# Editing a minibinder against a Streptococcus protein

The target is a signal transduction or transcription protein from the Streptococcus anginosus group, or possibly one domain of it.

Target sequence: MEIMMTSKNPLSNQETLVLKVAAAGVPSKEIAQKRYLSHGTVRNYMSSILTKSAAENRFEAVRIAQENGWL

Starting binder sequence: SAEALLADTKDFVTDVNSLTNNPSTDIRQNLPGILASYKNLVRLAEEEIATTKSKDIRKRLTKRLKEMATAVARAKARAAQ

Folding the sequences together gives this model.
């Protein structure tokens, strides 16, 4: 039995992983360390997430993603 | 790096103040995430303040701790209304 997905997640797989970790309150510095990315790269992921979610900031992006089931 | 932490703490202050200043925001829904981020940033800032040899970094992070505490207090106060 398949669950029908009624809304598409606009985030890439990497963006979804970054946002999941950020939702737990992990700062971008620590996300970068855990993911073996530069701090600037993580901030670029966050900027793209804000654009794709139409969010003003990361806290709203988390809320929107949770409401839509993207996380 | 200390500069990465200064950027993260600045983003936190900006984002929390933006939420609190927007009357349409459901601040209660956002508060758990704000508090989780605050806890981690304070831990990192206090660790850097305790270990850095740079007077400039210590001064900037000490000021940032006050700014973050103020932003969080405002968010909590609004959530209590």
């Amino acid at each position: 039995m398949e669950i029908m997905m009624t809304s598409k997640n606009p985030l890439s797989n990497q963006e979804t992983l970054v946002l999941k970790v950020a939702a737990a309150g992990v700062p971008s510095k620590e996300i970068a360390q855990k993911r073996y990315l530069s701090h600037g790269t993580v901030r670029n992921y966050m900027s793209s997430i804000l654009t794709k979610s139409a969010a003003e900031n990361r806290f709203e992006a988390v809320r929107i993603a949770q409401e839509n089931g993207w996380l | 790096s200390a500069e990465a932490l200064l950027a993260d703490t600045k983003d936190f202050v900006t984002d929390v103040n933006s939420l609190t200043n927007n009357p349409s925001t459901d601040i209660r829904q956002n508060l758990p995430g704000i508090l989780a981020s605050y806890k981690n940033l304070v831990r990192l800032a206090e660790e850097e303040i305790a270990t850095t040899k740079s007077k400039d970094i210590r001064k900037r992070l000490t000021k940032r701790l006050k700014e973050m505490a103020t932003a969080v207090a405002r968010a909590k106060a609004r959530a209590a209304q």

All structures and binding outcomes here are computed predictions, and none has been measured.

## Variant 1

What do p.Asn22Arg, p.Ala36Tyr and p.Arg43Gln do to the starting binder's predicted affinity?

Result: They lower it sharply. Originally, binder Arg43 forms a salt bridge with target Glu30, while binder Asn22 grazes target Glu56 and binder Ala36 grazes target Ala24 and Gly25. The variant cannot be placed reliably. Losing the salt bridge or crowding in a tyrosine could be responsible. The starting design remains the running best.

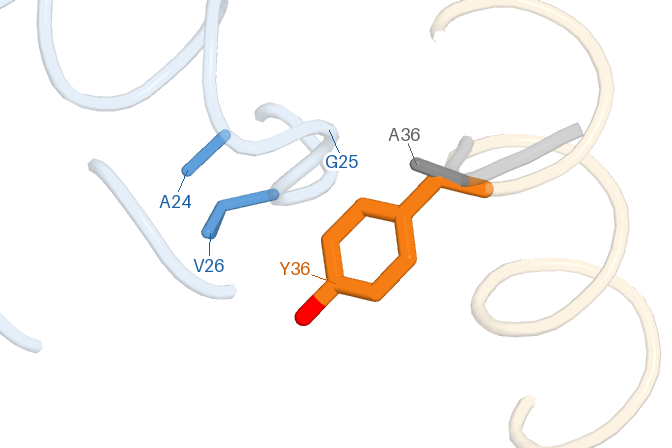
Close-up of p.Ala36Tyr with target Ala24, Gly25 and Val26, showing the old side chain in gray, the new in orange and the target's residues in blue. Here and below, any dashes link polar atoms that lie close in one sampled model; some don't hold up in repeat predictions, and the text doesn't count them.

## Variant 2

Is the variant with p.Ser1Tyr and p.Leu5Phe predicted to bind more strongly than the running best?

Result: No, much more weakly. Binder Tyr1 rests against target Lys29, which serine only brushed, and binder position 5 trades a faint contact with target Lys29 for one with His39. Binder Ala4 loses its packing against target Lys29, as does binder Asp8 against target Ser28 and His39. The rings may unseat the first helix, and neither is kept.

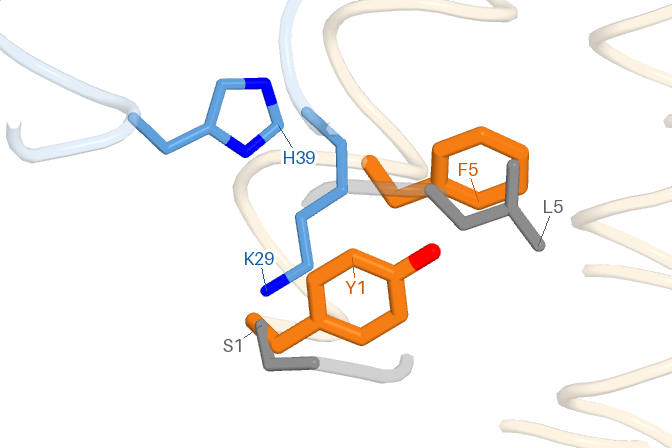
Close-up of p.Ser1Tyr and p.Leu5Phe with target Lys29 and His39.

## Variant 3

Is p.Ala7Gln predicted to strengthen or weaken binding?

Result: Predicted to strengthen it. On the binder's first helix, Ala7 hardly reaches target His39 and Arg43, whereas glutamine lies against both. Its length probably closes a gap, and its amide suits these polar neighbours. This variant becomes the running best.

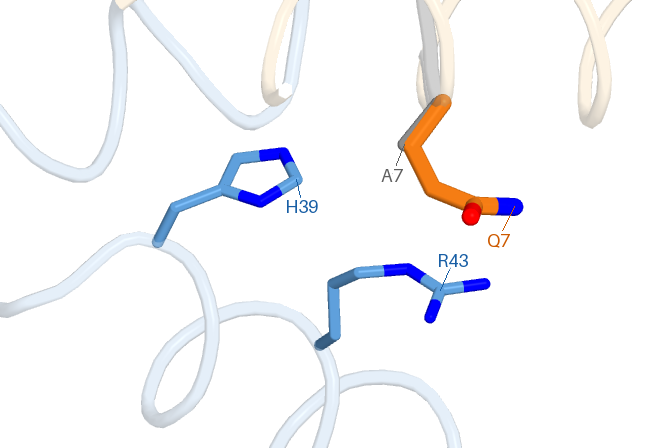
Close-up of p.Ala7Gln with target His39 and Arg43.

## Variant 4

Gain, loss or no change from p.Asp11Asn and p.Asp15Asn?

Result: A large predicted loss. In the running best, binder Asp11 makes a salt bridge with target Arg43, and binder Asp15 sits against target Asn57 and Phe59. The variant has no dependable binding position. Asparagine is about the size of aspartate but neutral, which suggests that charge matters at one or both sites. The aspartates stay.

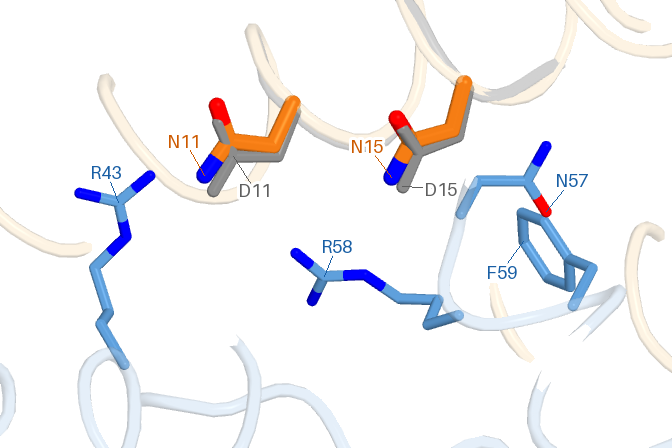
Overlay of p.Asp11Asn and p.Asp15Asn on the earlier design, with target Arg43, Asn57, Arg58 and Phe59.

## Variant 5

What do p.Phe12Ile and p.Asn30His do to predicted affinity?

Result: They raise it. Binder Ile12 meets target Phe59, as phenylalanine did. On the second helix, binder position 30 exchanges a hydrogen bond to target Glu60 for packing against Glu60 and Arg63, while binder Gln29 loses its hydrogen bond to target Glu67. Better fit may outweigh the lost bonds, though neither edit can be credited alone. Both are carried forward.

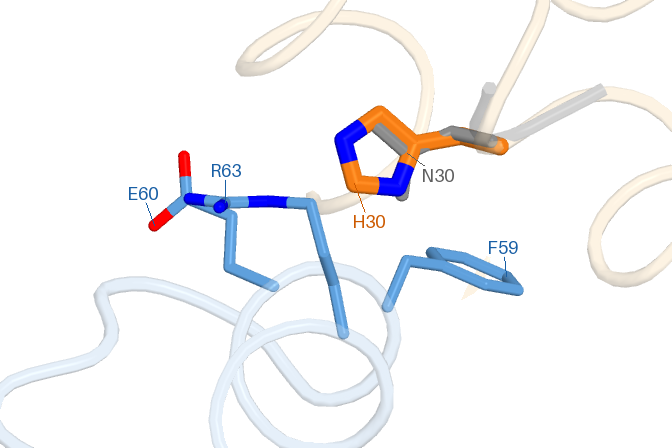
Close-up of p.Asn30His with target Phe59, Glu60 and Arg63.

## Variant 6

Do p.Asp11Ser, p.Leu41His and p.Leu44Phe make a stronger predicted binder than the running best?

Result: No, a far weaker one. Binder position 11 gives up its salt bridge with target Arg43 for a hydrogen bond to target Arg58. Binder positions 41 and 44 still cover target Pro27, but binder Asp8 lets go of target His39. New contacts from binder Ile12 and Asn40 apparently cannot offset these polar losses. The edits are dropped.

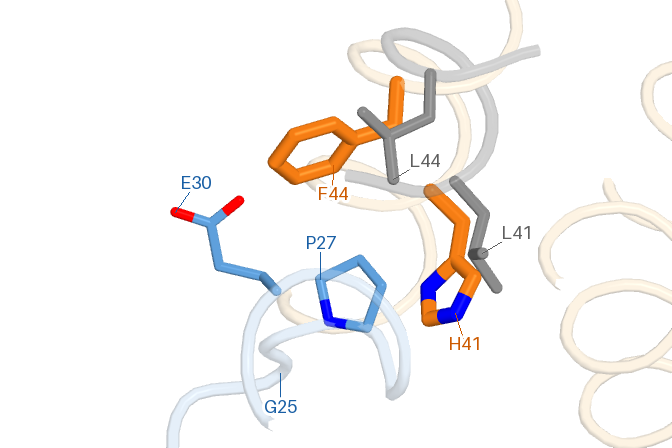
Close-up of p.Leu41His and p.Leu44Phe with target Gly25, Pro27 and Glu30.

## Variant 7

Is p.Gln29Arg predicted to strengthen or weaken binding?

Result: Neither; predicted binding stays about the same. Like glutamine, binder Arg29 leans on target Arg63. It adds a salt bridge with target Glu67 but brings its positive charge close to that of Arg63, so attraction and repulsion may cancel. The running best keeps Gln29.

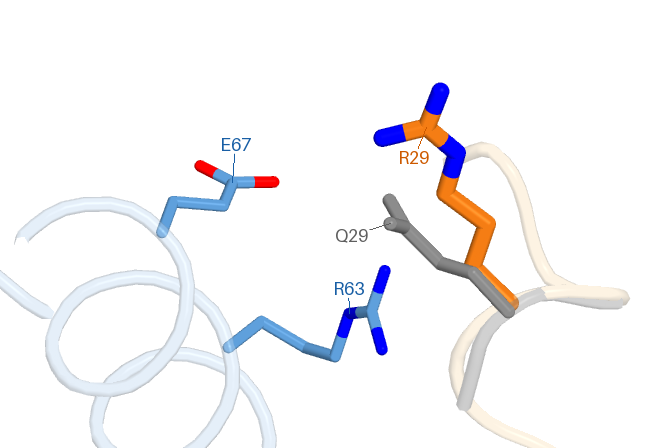
Close-up of p.Gln29Arg with target Arg63 and Glu67.

## Variant 8

Gain, loss or no change from p.Gln7Phe, p.Ser18Gln and p.Leu41Tyr?

Result: A predicted loss. Binder Gln18 gains a hydrogen bond to target Asn57, and binder Tyr41 gains one to the backbone of target Ser28. However, binder Phe7 only skims target Arg43, where glutamine engaged both Arg43 and His39, and binder Asp8 loses its bond to the backbone of target Lys29. These first-helix losses plausibly dominate. No edit is kept.

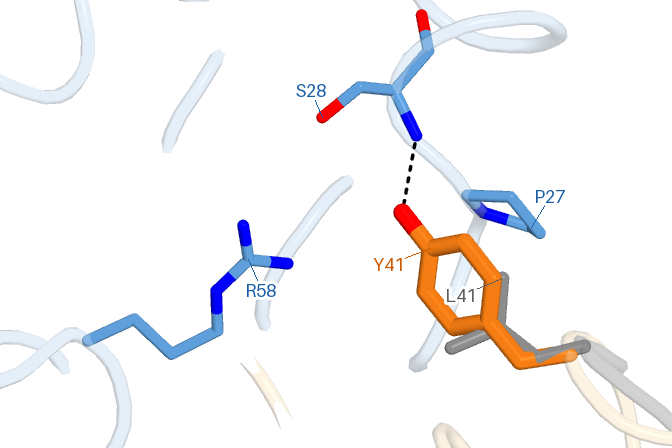
Close-up of p.Leu41Tyr with target Pro27, Ser28 and Arg58.

## Variant 9

What do p.Ser37Gln, p.Asn40Thr and p.Leu44Tyr do to predicted affinity?

Result: They lower it. Binder Gln37 only brushes target Phe59, where serine sat closely, and binder Thr40 lacks asparagine's hydrogen bond to the backbone of target Gly25. Binder Tyr44 hydrogen-bonds to target Glu30, but that glutamate's salt bridge with binder Arg43 disappears. This looks like a poor exchange along the second helix, and the running best stands.

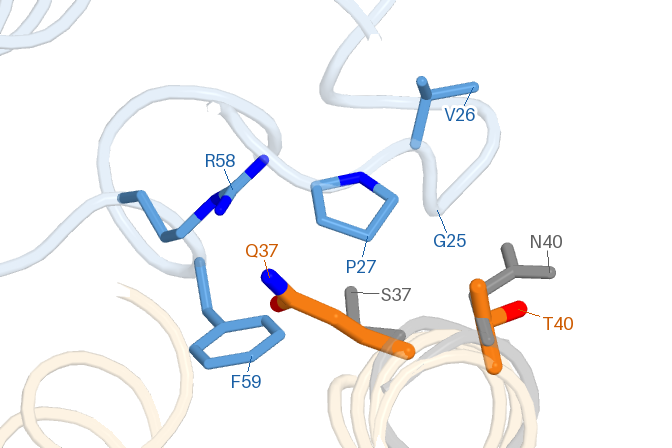
Close-up of p.Ser37Gln and p.Asn40Thr with target Gly25, Pro27, Arg58 and Phe59.

## Variant 10

Is the variant with p.Leu5Arg, p.Ile12Phe and p.Leu41Lys expected to bind more strongly than the running best?

Result: No, far more weakly. No trustworthy arrangement emerges, so only the old contacts offer clues. Binder Leu5 lies near target Lys29, which could repel arginine, and binder Leu41 covers target Pro27, a nonpolar ring ill suited to a charged partner. Binder Phe12 seems less suspect, since it fits against target Phe59 in the starting design. All three edits are discarded.

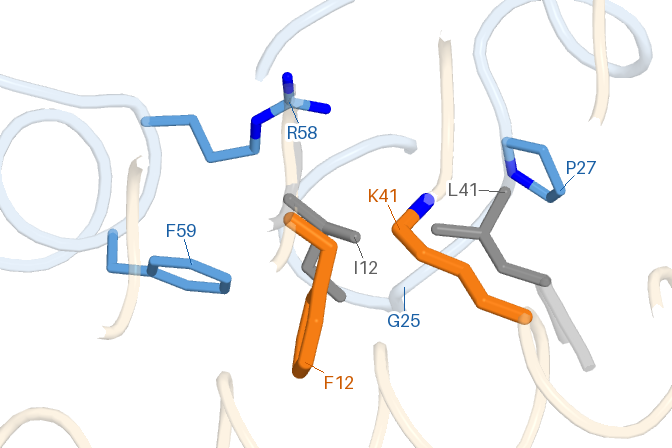
Close-up of p.Ile12Phe and p.Leu41Lys with target Gly25, Pro27, Arg58 and Phe59.

## Variant 11

Are p.Gln29Leu, p.Gly33Leu and p.Ser37Thr predicted to strengthen or weaken binding?

Result: Predicted to strengthen it. Binder Gly33 scarcely reaches target Phe59, whereas leucine nestles against target Ala23, Phe59 and Val62. Binder positions 29 and 37 keep their respective target partners, Arg63 and Phe59. Covering the hydrophobic patch is a likely explanation, and leucine also favors a helix more than glycine does, but that edit is not tested alone. All three enter the running best.

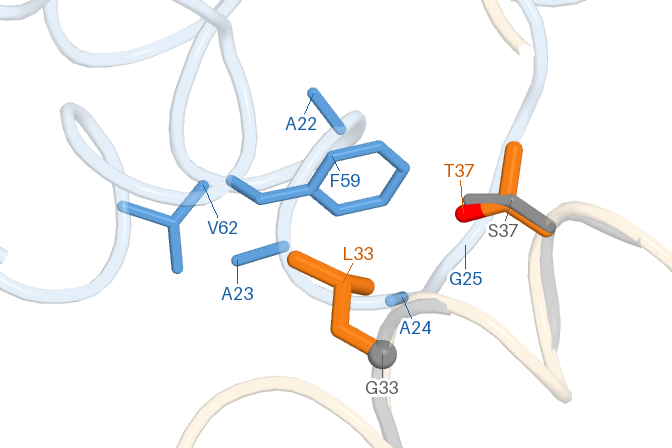
Close-up of p.Gly33Leu and p.Ser37Thr with target Ala23, Phe59, Val62 and neighbours.

## Variant 12

Gain, loss or no change from p.Leu5Trp?

Result: A large predicted loss. Binder Leu5 only grazes target Lys29, while tryptophan presses on Pro27 and Lys29. Binder Gln7 and Asp8 lose contacts with target His39, binder Ala4 leaves target Lys29, and binder Asp8 and Asp15 pick up target Arg58. The bulky ring seems to lever the first helix into a less favorable position. Leucine stays.

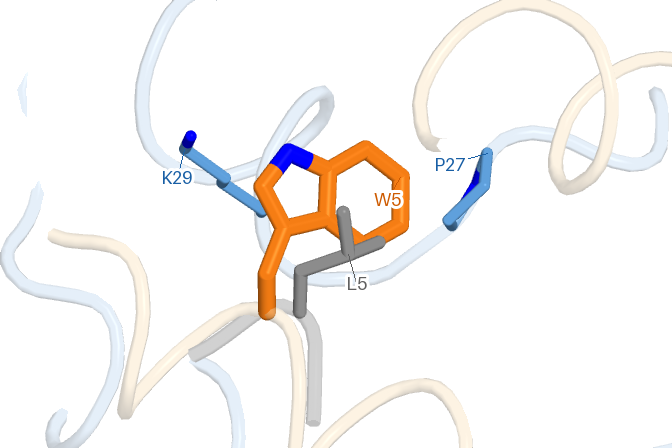
Close-up of p.Leu5Trp with target Pro27 and Lys29.

## Variant 13

What does p.Leu29Gln do to predicted affinity?

Result: Nothing meaningful; it holds steady. Either residue rests on target Arg63, although binder Thr37 eases off target Phe59 in this variant. The reversal suggests that variant 11 owes its gain to binder Leu33, Thr37 or both. The running best retains Leu29.

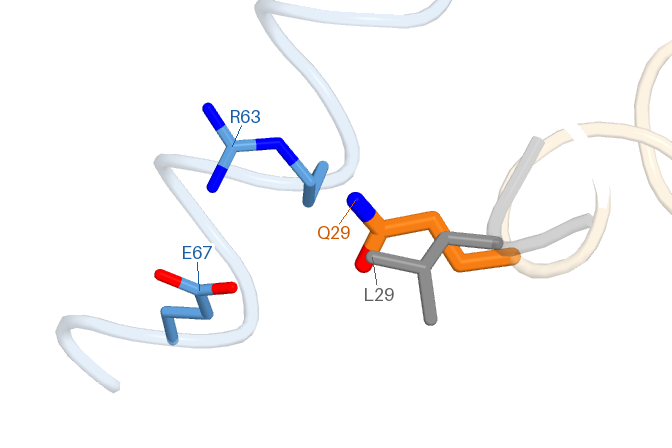
Close-up of p.Leu29Gln with target Arg63 and Glu67.

## Variant 14

Do p.Gln7Leu and p.Leu19Ile make a stronger predicted binder than the running best?

Result: No, a roughly equivalent one. Binder Leu7 reaches target His39 and Arg43 as glutamine does, hinting that reach matters more there than the amide. Binder Ile19 keeps target Asn57 and Phe59 but loses Glu60, and binder Val16 slips off target Phe59, with no evident net cost. Neither edit is adopted.

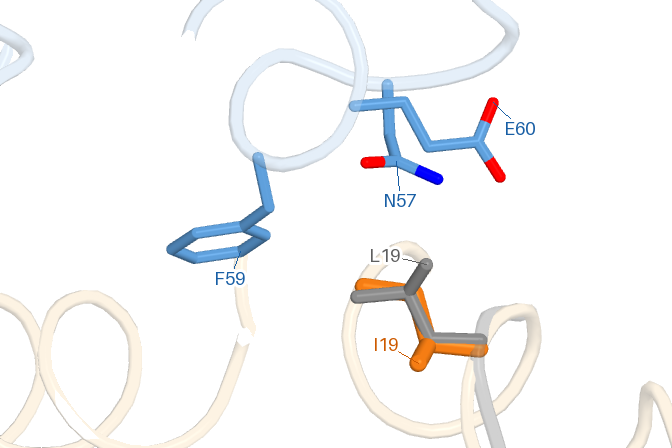
Close-up of p.Leu19Ile with target Asn57, Phe59 and Glu60.

## Variant 15

Are p.Ala4Leu, p.Gln7Glu and p.Ala36Pro predicted to strengthen or weaken binding?

Result: Predicted to weaken it. Binder Leu4 keeps target His39 but loses Lys29. Binder Glu7 forms a salt bridge with target Arg43 in place of glutamine's packing against Arg43 and His39. Binder position 36 still just brushes target Ala24 and Gly25, but proline lacks a backbone amide hydrogen and may distort the second helix. Any of these could contribute, and none is kept.

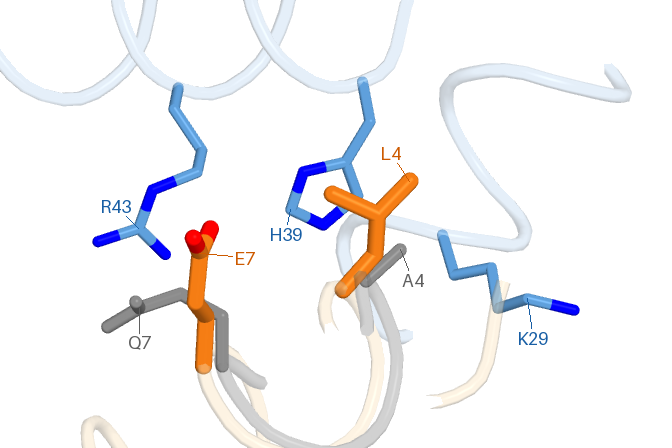
Close-up of p.Ala4Leu and p.Gln7Glu with target Lys29, His39 and Arg43.

## Variant 16

Gain, loss or no change from p.Ile12Lys, p.Ser18Lys and p.Ile34Val?

Result: A large predicted loss. In the running best, binder Ile12 and Ile34 meet target Phe59 from separate helices, and binder Ser18 skims target Glu56 and Asn57. The variant sits differently, with no edited residue in consistent contact. Adding charge and trimming a side chain probably spoils the hydrophobic cradle for Phe59. The running best is unchanged.

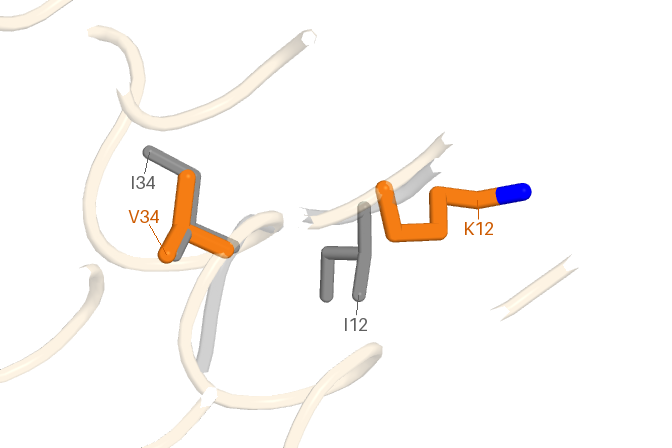
Close-up of p.Ile12Lys and p.Ile34Val, with the earlier binder overlaid on the variant.

## Variant 17

What do p.Ala4Arg, p.Asp15Gln and p.His30Trp do to predicted affinity?

Result: They lower it greatly. Beforehand, binder Ala4 adjoins target Lys29 and His39, binder Asp15 meets target Asn57 and Phe59, and binder His30 contacts target Phe59, Glu60 and Arg63. The variant's placement is too uncertain to reveal a cause. Repulsion from target Lys29, the missing negative charge and tryptophan's bulk are all candidates. The edits are dropped.

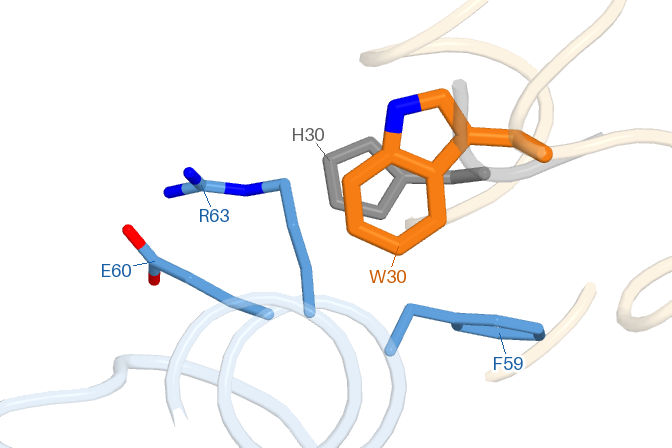
Close-up of p.His30Trp with target Phe59, Glu60 and Arg63.

## Which design is best overall?

Variant 11 is, carrying p.Ala7Gln, p.Phe12Ile, p.Gln29Leu, p.Asn30His, p.Gly33Leu and p.Ser37Thr. It is predicted to bind far better than the starting design, and its interface is modelled with confidence.

Final binder sequence: SAEALLQDTKDIVTDVNSLTNNPSTDIRLHLPLILATYKNLVRLAEEEIATTKSKDIRKRLTKRLKEMATAVARAKARAAQ

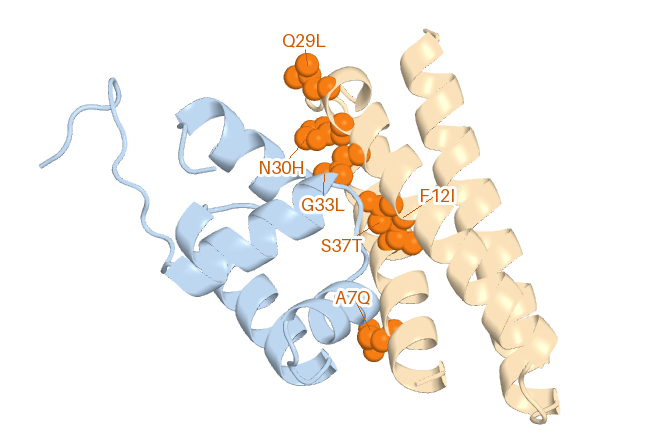
The whole final complex, with the target pale blue, the binder pale orange and side chains that differ from the start as orange spheres.

## What does this target want from a binder?

The predictions favor a largely hydrophobic cradle around target Phe59, built from binder Ile12, Val16, Leu19, Leu33 and Ile34 and edged by His30 and Thr37. Binder Leu33 extends this surface to target Ala23 and Val62. Nearby binder position 29 is permissive, accepting glutamine, leucine or arginine.

Along the first helix, they favor a small residue at binder position 4, a medium-length glutamine or leucine at 7, and aspartates at 8, 11 and 15. Binder Asp8 hydrogen-bonds to target His39 and the backbone of Ser28 and Lys29, while binder Asp11 pairs with target Arg43. On the second helix, they favor binder Asn40 bonding to the backbone of target Gly25, binder leucines 41 and 44 against target Pro27 and Glu30, and binder Arg43 paired with that glutamate.

The predictions disfavor a bulky ring at binder position 5. On less direct evidence from combined edits, they also disfavor neutralizing binder Asp11 or Asp15, placing lysine at 12 or 41, and putting proline in the second helix. New contacts tend to help predicted binding most when the binder's existing hold on target Lys29, Glu30 and His39 survives.